Scientist: The target is a DUF2288 domain-containing protein from a Porticoccaceae bacterium: MDDLRDHLNLETGKISWRELQKHYAAGNVMAVCKGADLIEIAIAFHEDKRSRVESWLSDKTLFEIDDQLALKLHETDAEHWAVVIPPFVLVQET

The starting design is a 72-residue minibinder: MPNLSLRERLRLRNLARRIIRVFRASARGEPISEEEREVIAENIRELSPDQLRVLREDVRRERARVRREARQ

Folding the sequences together gives this model.
């Protein structure tokens, strides 16, 4: 339990939109709103906690970046915290 | 319903949303990137029959959602 959180924290890094864009184009990016615990959500992905993830999708804590937001992030080359849970990259604005 | 993992279900949901976005952009006469078309094609080619059935349901659901929003 603690080992997984520690492992994911160590693997969390900063990513610019330029680097993220190819993962977004592949359909592999999910975003986490500010204020939510990115690592907690990553653990739920890793452990297949379906009901938890569905709850976060329902209340917009977790969301797919739509084309309008992607264009804005491209224009600003926005920076995010990122953690990889294959095939997904989970991201949160710095 | 097929026993798909959370990550597989979410991948299919996101694919369905991308398919609908492409169809809507095409209907408006907007250009669609070759990369986006290839991503969709690659993902569809990899799907099992059960995954394709789930994808078709997800596409129907997303189309309905988008049509509701367009009326606003």
């Amino acid at each position: 339990m603690d080992d997984l959180r520690d492992h994911l924290n160590l693997e969390t890094g900063k990513i610019s939109w330029r680097e993220l864009q190819k993962h977004y184009a592949a359909g592999n990016v999910m975003a986490v709103c500010k204020g939510a615990d990115l690592i907690e959500i990553a653990i739920a992905f890793h452990e297949d906690k379906r009901s938890r993830v569905e709850s976060w999708l329902s209340d917009k804590t977790l969301f797919e970046i739509d084309d309008q937001l992607a264009l804005k992030l491209h224009e600003t080359d926005a920076e995010h915290w990122a953690v990889v849970i294959p095939p997904f990259v989970l991201v949160q604005e710095t | 319903m097929p026993n798909l993992s959370l990550r597989e279900r979410l991948r299919l949901r996101n694919l369905a949303r991308r398919i609908i976005r492409v169809f809507r952009a095409s209907a408006r006469g907007e250009p669609i990137s070759e990369e986006e078309r290839e991503v969709i094609a690659e993902n569809i080619r990899e799907l099992s029959p059960d995954q394709l059935r789930v994808l078709r349901e997800d596409v129907r659901r997303e189309r309905a959602r988008v049509r509701r929003e367009a009326r606003q």

Where is the site?

Colleague: It includes the target's helical Y24, A25 and A26, loop residues G27 and N28, hydrophobic M30, F45 and F88, and charged K22, D48, R50, E64 and D67. The starting binder has no reliable placement on the target. Nothing here has been made or assayed; all structures and outcomes are computed.

Scientist: Call the best design so far the template. How would the binder fare with A25K and R28A in its first helix?

Colleague: Likely better, so this becomes the template. The binder now settles into a pose, with K25 grazing target D67 and A28 making no lasting contact. The changes come together, so neither gets sole credit.

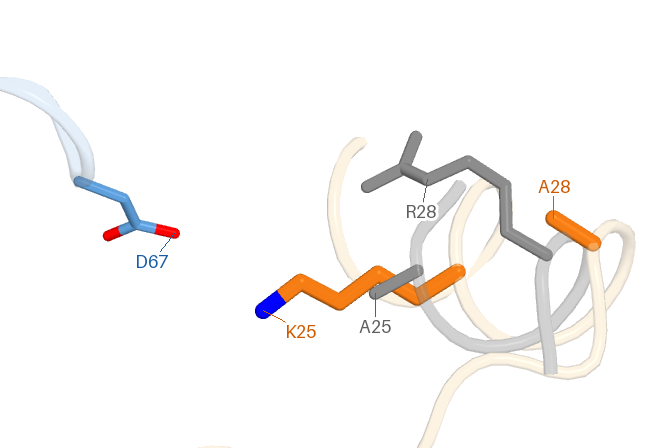
Binder changes A25K and R28A with target D67; old side chains are gray, new ones orange and target residues blue. Throughout, dashed lines are the polar contacts of just the one model drawn; the description keeps to bonds found in a majority of the models.

Scientist: With R7L, also in helix 1, is binding tightened or loosened?

Colleague: Loosened, by the look of the prediction. R7 hydrogen-bonds to the backbone of target F45 and P86 and rests against I85 and F88. Leucine's side chain cannot make those bonds, perhaps why the pose becomes uncertain.

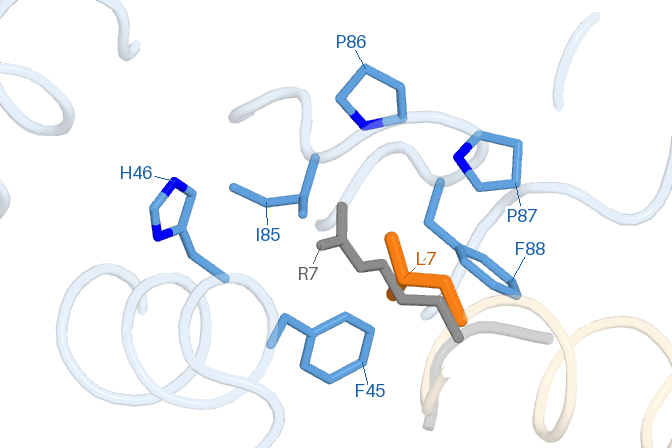
R7L with target F45, I85, P86 and F88.

Scientist: Would E36I, in helix 2, strengthen the grip?

Colleague: No, predicted binding stays roughly where it was, and the template stands. The glutamate has no steady partner, and isoleucine only brushes target A25.

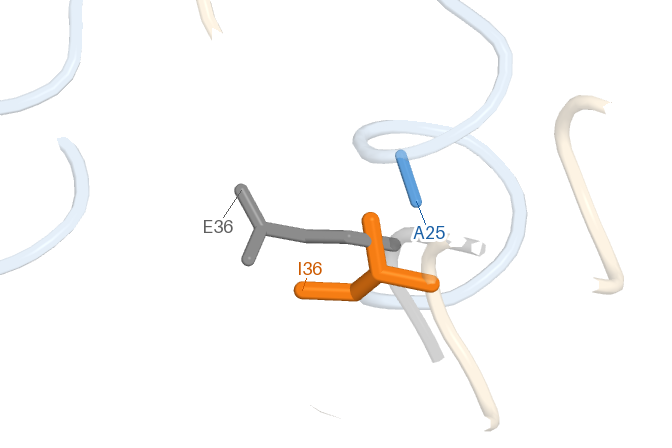
E36I with target A25, the old binder overlaid on the new pose.

Scientist: Does E35K, next door, compromise recognition?

Colleague: No, recognition is expected to be unaffected. Neither side chain holds onto the target in this setting, and E35 stays.

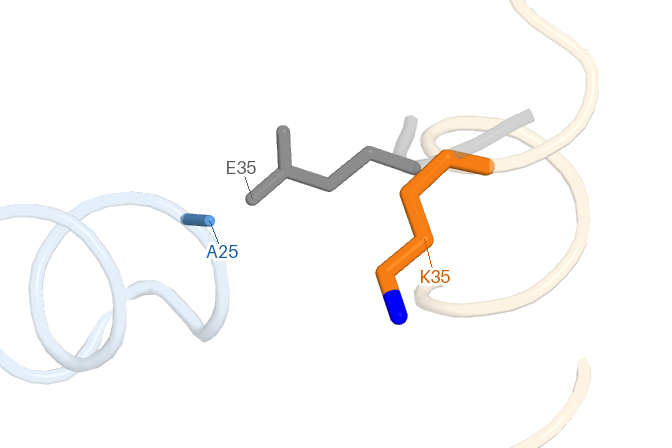
E35K with target A25.

Scientist: True or false: E36I with N43T, both in helix 2, would favor binding.

Colleague: True, as modelled, and both join the template. I36 now rests against target A25, while T43, like the asparagine, skims A26. Helix 1 adjusts too: R7 gains a salt bridge to target D48, R11 gains a hydrogen bond to target N28, L10 trades target F88 for L57, and L6 lets go of D48. Since E36I alone is neutral, N43T seems to matter, by itself or in combination.

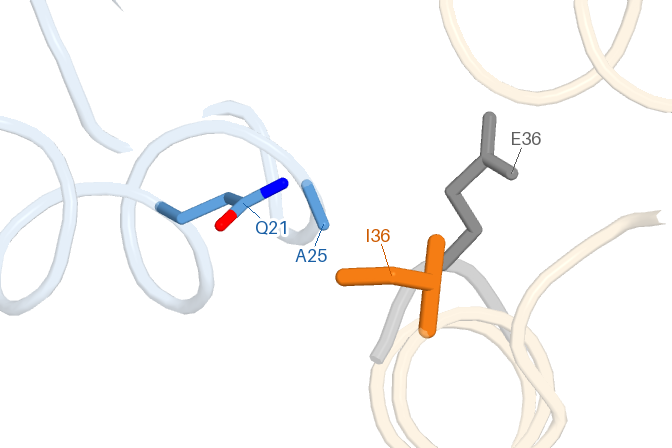
E36I with target Q21 and A25, the old binder overlaid on the new pose.

Scientist: Were the binder to carry R7N and E35Q, how would it fare?

Colleague: Likely worse than the template. N7 keeps target F45 and F88 but loses I85, the P86 backbone bond and the D48 salt bridge. In this template E35 pairs with target K22, which Q35 does not. Either loss of charge could contribute.

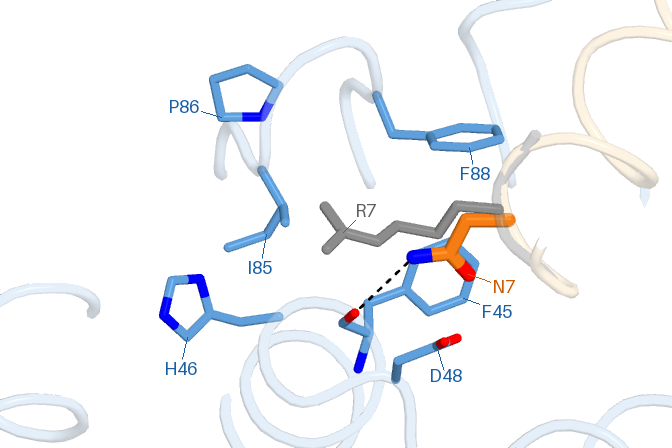
R7N with target F45, D48, P86 and F88.

Scientist: Does N14L, in helix 1, tighten or loosen binding?

Colleague: It is predicted to loosen it greatly. N14 lies against target G27 and E64 and hydrogen-bonds to the G27 backbone. With leucine no dependable pose emerges, suggesting that this spot needs a polar partner.

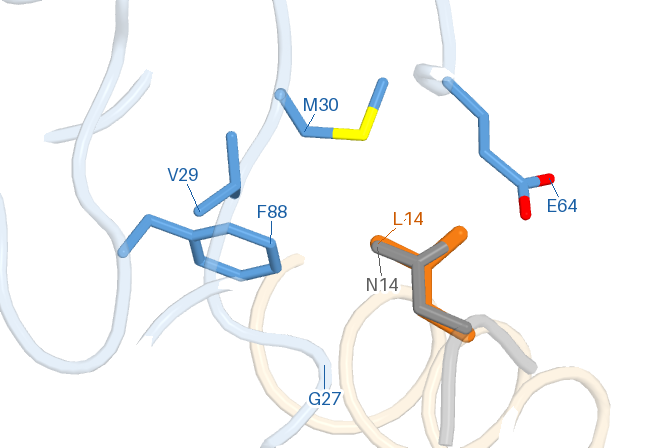
N14L with target G27 and E64.

Scientist: Would L6R, near the start of that helix, strengthen the grip?

Colleague: No, the computed grip is far weaker. L6 nestles against target R50 and V53. Arginine loses V53 and puts a positive charge beside R50, probably repelling it. Binder R7 also loses target D48 and I85.

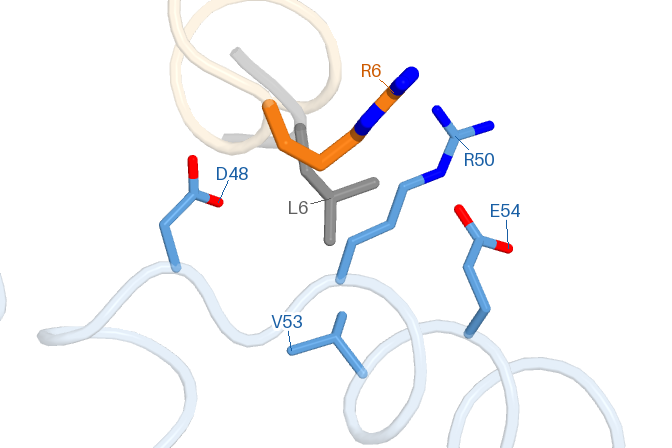
L6R with target D48, R50 and V53.

Scientist: Does R17I, further along helix 1, compromise recognition?

Colleague: Yes, severely, according to the prediction. R17 forms a salt bridge with target E64, which isoleucine hardly reaches. Binder L10 gains target F88, but that apparently cannot replace the charge pair.

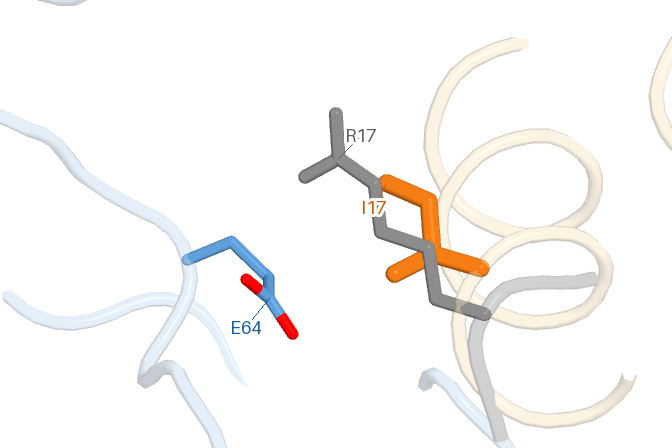
R17I with target E64.

Scientist: True or false: R11N, in the same helix, would favor binding.

Colleague: False; it is expected to disfavor binding strongly. Like arginine, asparagine hydrogen-bonds to target N28 and the A26 backbone and touches F88, and it adds a bond to the G27 backbone. Binder L10 shifts from target L57 to F88. These contacts don't explain so large a drop.

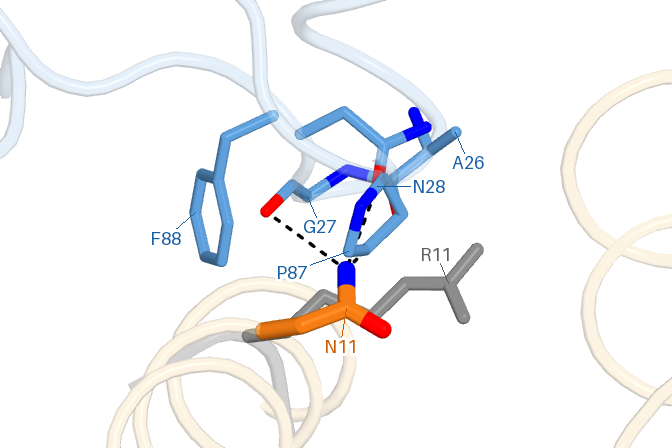
R11N with target A26, G27, N28 and F88.

Scientist: How would a design with L15R in helix 1 and I36V in helix 2 fare?

Colleague: Likely far worse, with no trustworthy pose. L15 lightly touches target A25, A26 and G27, and I36 leans on that same A25. A long, charged side chain may fit this small-residue surface poorly, or valine may fall short; the design doesn't separate the two.

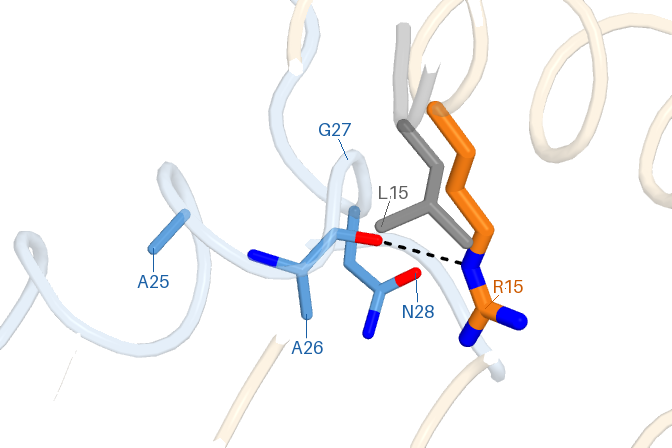
L15R with target A25, A26 and G27.

Scientist: With L10I and R17Y in helix 1, is binding tightened or loosened?

Colleague: Much loosened, in the prediction. I10 keeps target F45 and exchanges L57 for M30 and F88, while Y17 only grazes target E64. Losing the salt bridge is a plausible cause, given R17I, though L10I may contribute.

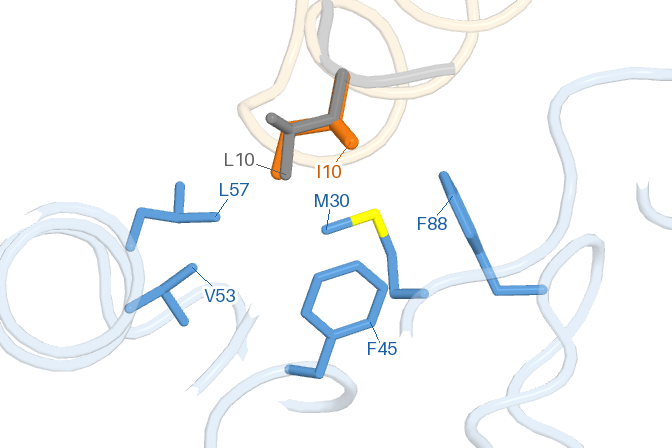
L10I with target M30, F45, L57 and F88.

Scientist: Would R7L strengthen the grip of the present template?

Colleague: Yes, it strengthens predicted binding and is carried forward. Leucine gives up arginine's backbone bonds and salt bridge but stays against target F45. Binder L10 gains target M30 and F88, and L6 gains target E54, so better packing nearby may compensate. This design differs from the earlier R7L design only by E36I and N43T, which perhaps steady the pose enough to make arginine dispensable.

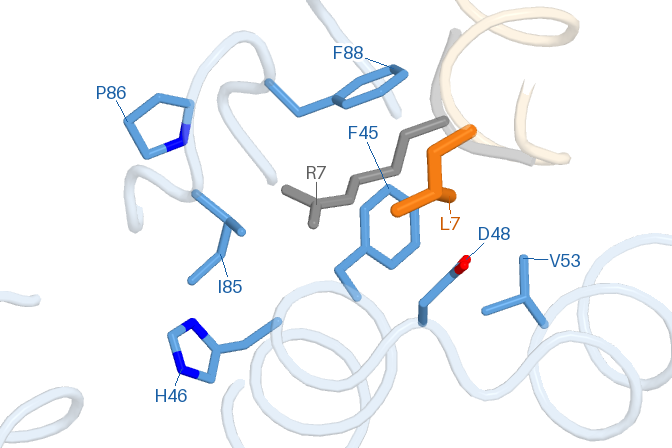
R7L with target F45, D48 and F88.

Scientist: Does R18H, in helix 1, compromise recognition?

Colleague: Yes, modelled recognition suffers badly. R18 bridges to target E64 and D67, hydrogen-bonds to Y24 and lies against Y24 and A25. Histidine, shorter and mostly uncharged, presumably cannot span that network, and the binder has no clear placement.

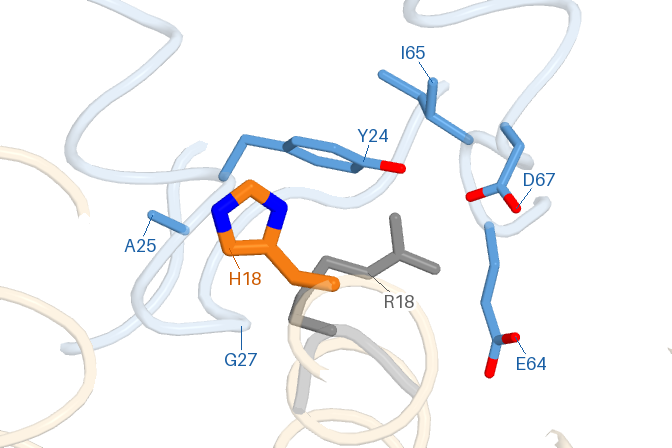
R18H with target Y24, A25, E64 and D67.

Scientist: True or false: R21T, a turn further on, would favor binding.

Colleague: True, by the prediction, and it enters the template. A hydrogen bond replaces the salt bridge to target D67, and the packing remains. Threonine may cost less flexibility to hold in place, or ease the crowding of positive charge near binder R17 and R18.

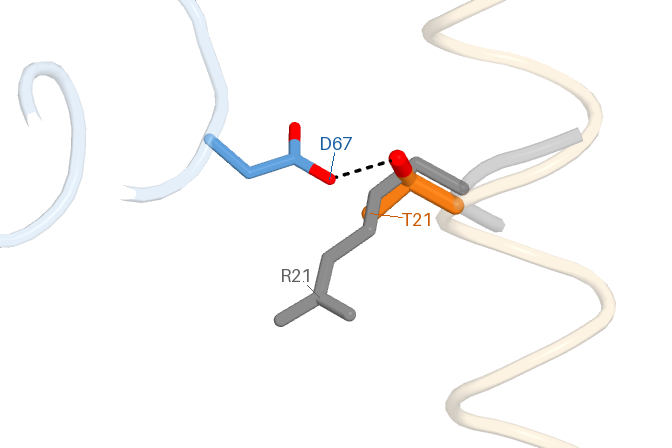
R21T with target D67.

Scientist: Were the binder to carry R37A in helix 2, how would it fare?

Colleague: Likely on par with the template, which is retained. Neither arginine nor alanine engages the target steadily.

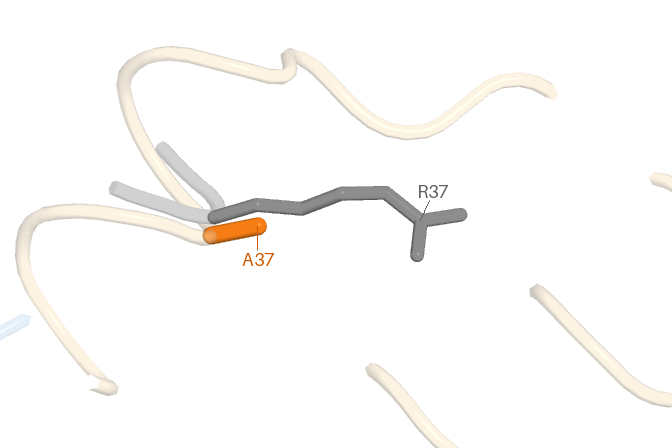
R37A, with no target residue near enough to draw.

Scientist: With E8Q in helix 1, is binding tightened or loosened?

Colleague: Seemingly neither, as computed, so E8 stays. Although it is on the main contact helix, neither side chain finds a lasting target partner.

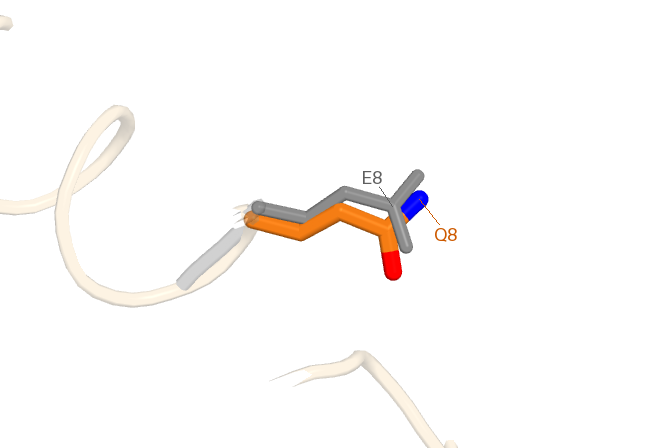
E8Q, with no target residue in drawing range.

Scientist: Would R37A strengthen the grip if paired with D58N in helix 3?

Colleague: No, expected binding is about the same, and the pair is not kept. Both positions lack stable target contacts before and after.

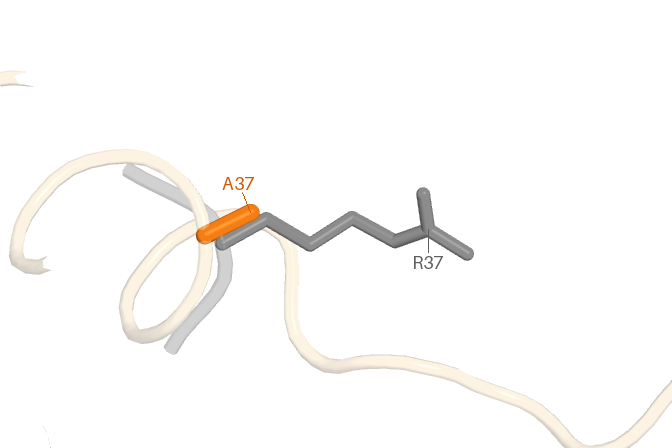
R37A, without any target residue close enough to show.

Scientist: Which design is best overall?

Colleague: The one carrying R7L, R21T, A25K, R28A, E36I and N43T. It has a confidently modelled interface and is predicted to bind far better than the start: MPNLSLLERLRLRNLARRIITVFRKSAAGEPISEEIREVIAETIRELSPDQLRVLREDVRRERARVRREARQ

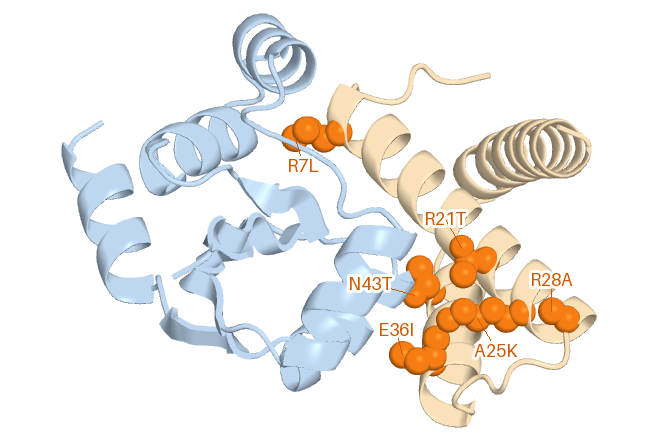
The final complex, with the target pale blue, the binder pale orange and side chains that differ from the start as orange spheres.

Scientist: So what does this target want from a binder?

Colleague: The predictions favor a first helix that starts hydrophobic: L6 against target R50, V53 and E54, L7 against target F45 and F88, and L10 against target M30 and F88. Leucine at 7 is favored only with I36 and T43 present.

Next come hydrogen bonds, from binder R11 to target A26 and N28, and from binder N14 to target G27. The target's acidic E64 and D67 are then met by arginines at 17 and 18 and a small polar threonine at 21. Binder L15 and the second helix's I36, V39, I40 and T43 cover target A25 and A26 with uncharged side chains, while binder E35 lies against target K22.

The predictions argue against a positive charge beside target R50, a hydrophobic replacement for binder N14, and giving up the arginines at 11, 17 or 18. Charge at binder position 15 is suspect too, though less certainly, and the changes tried at 8, 37 and 58 offer no evident gain.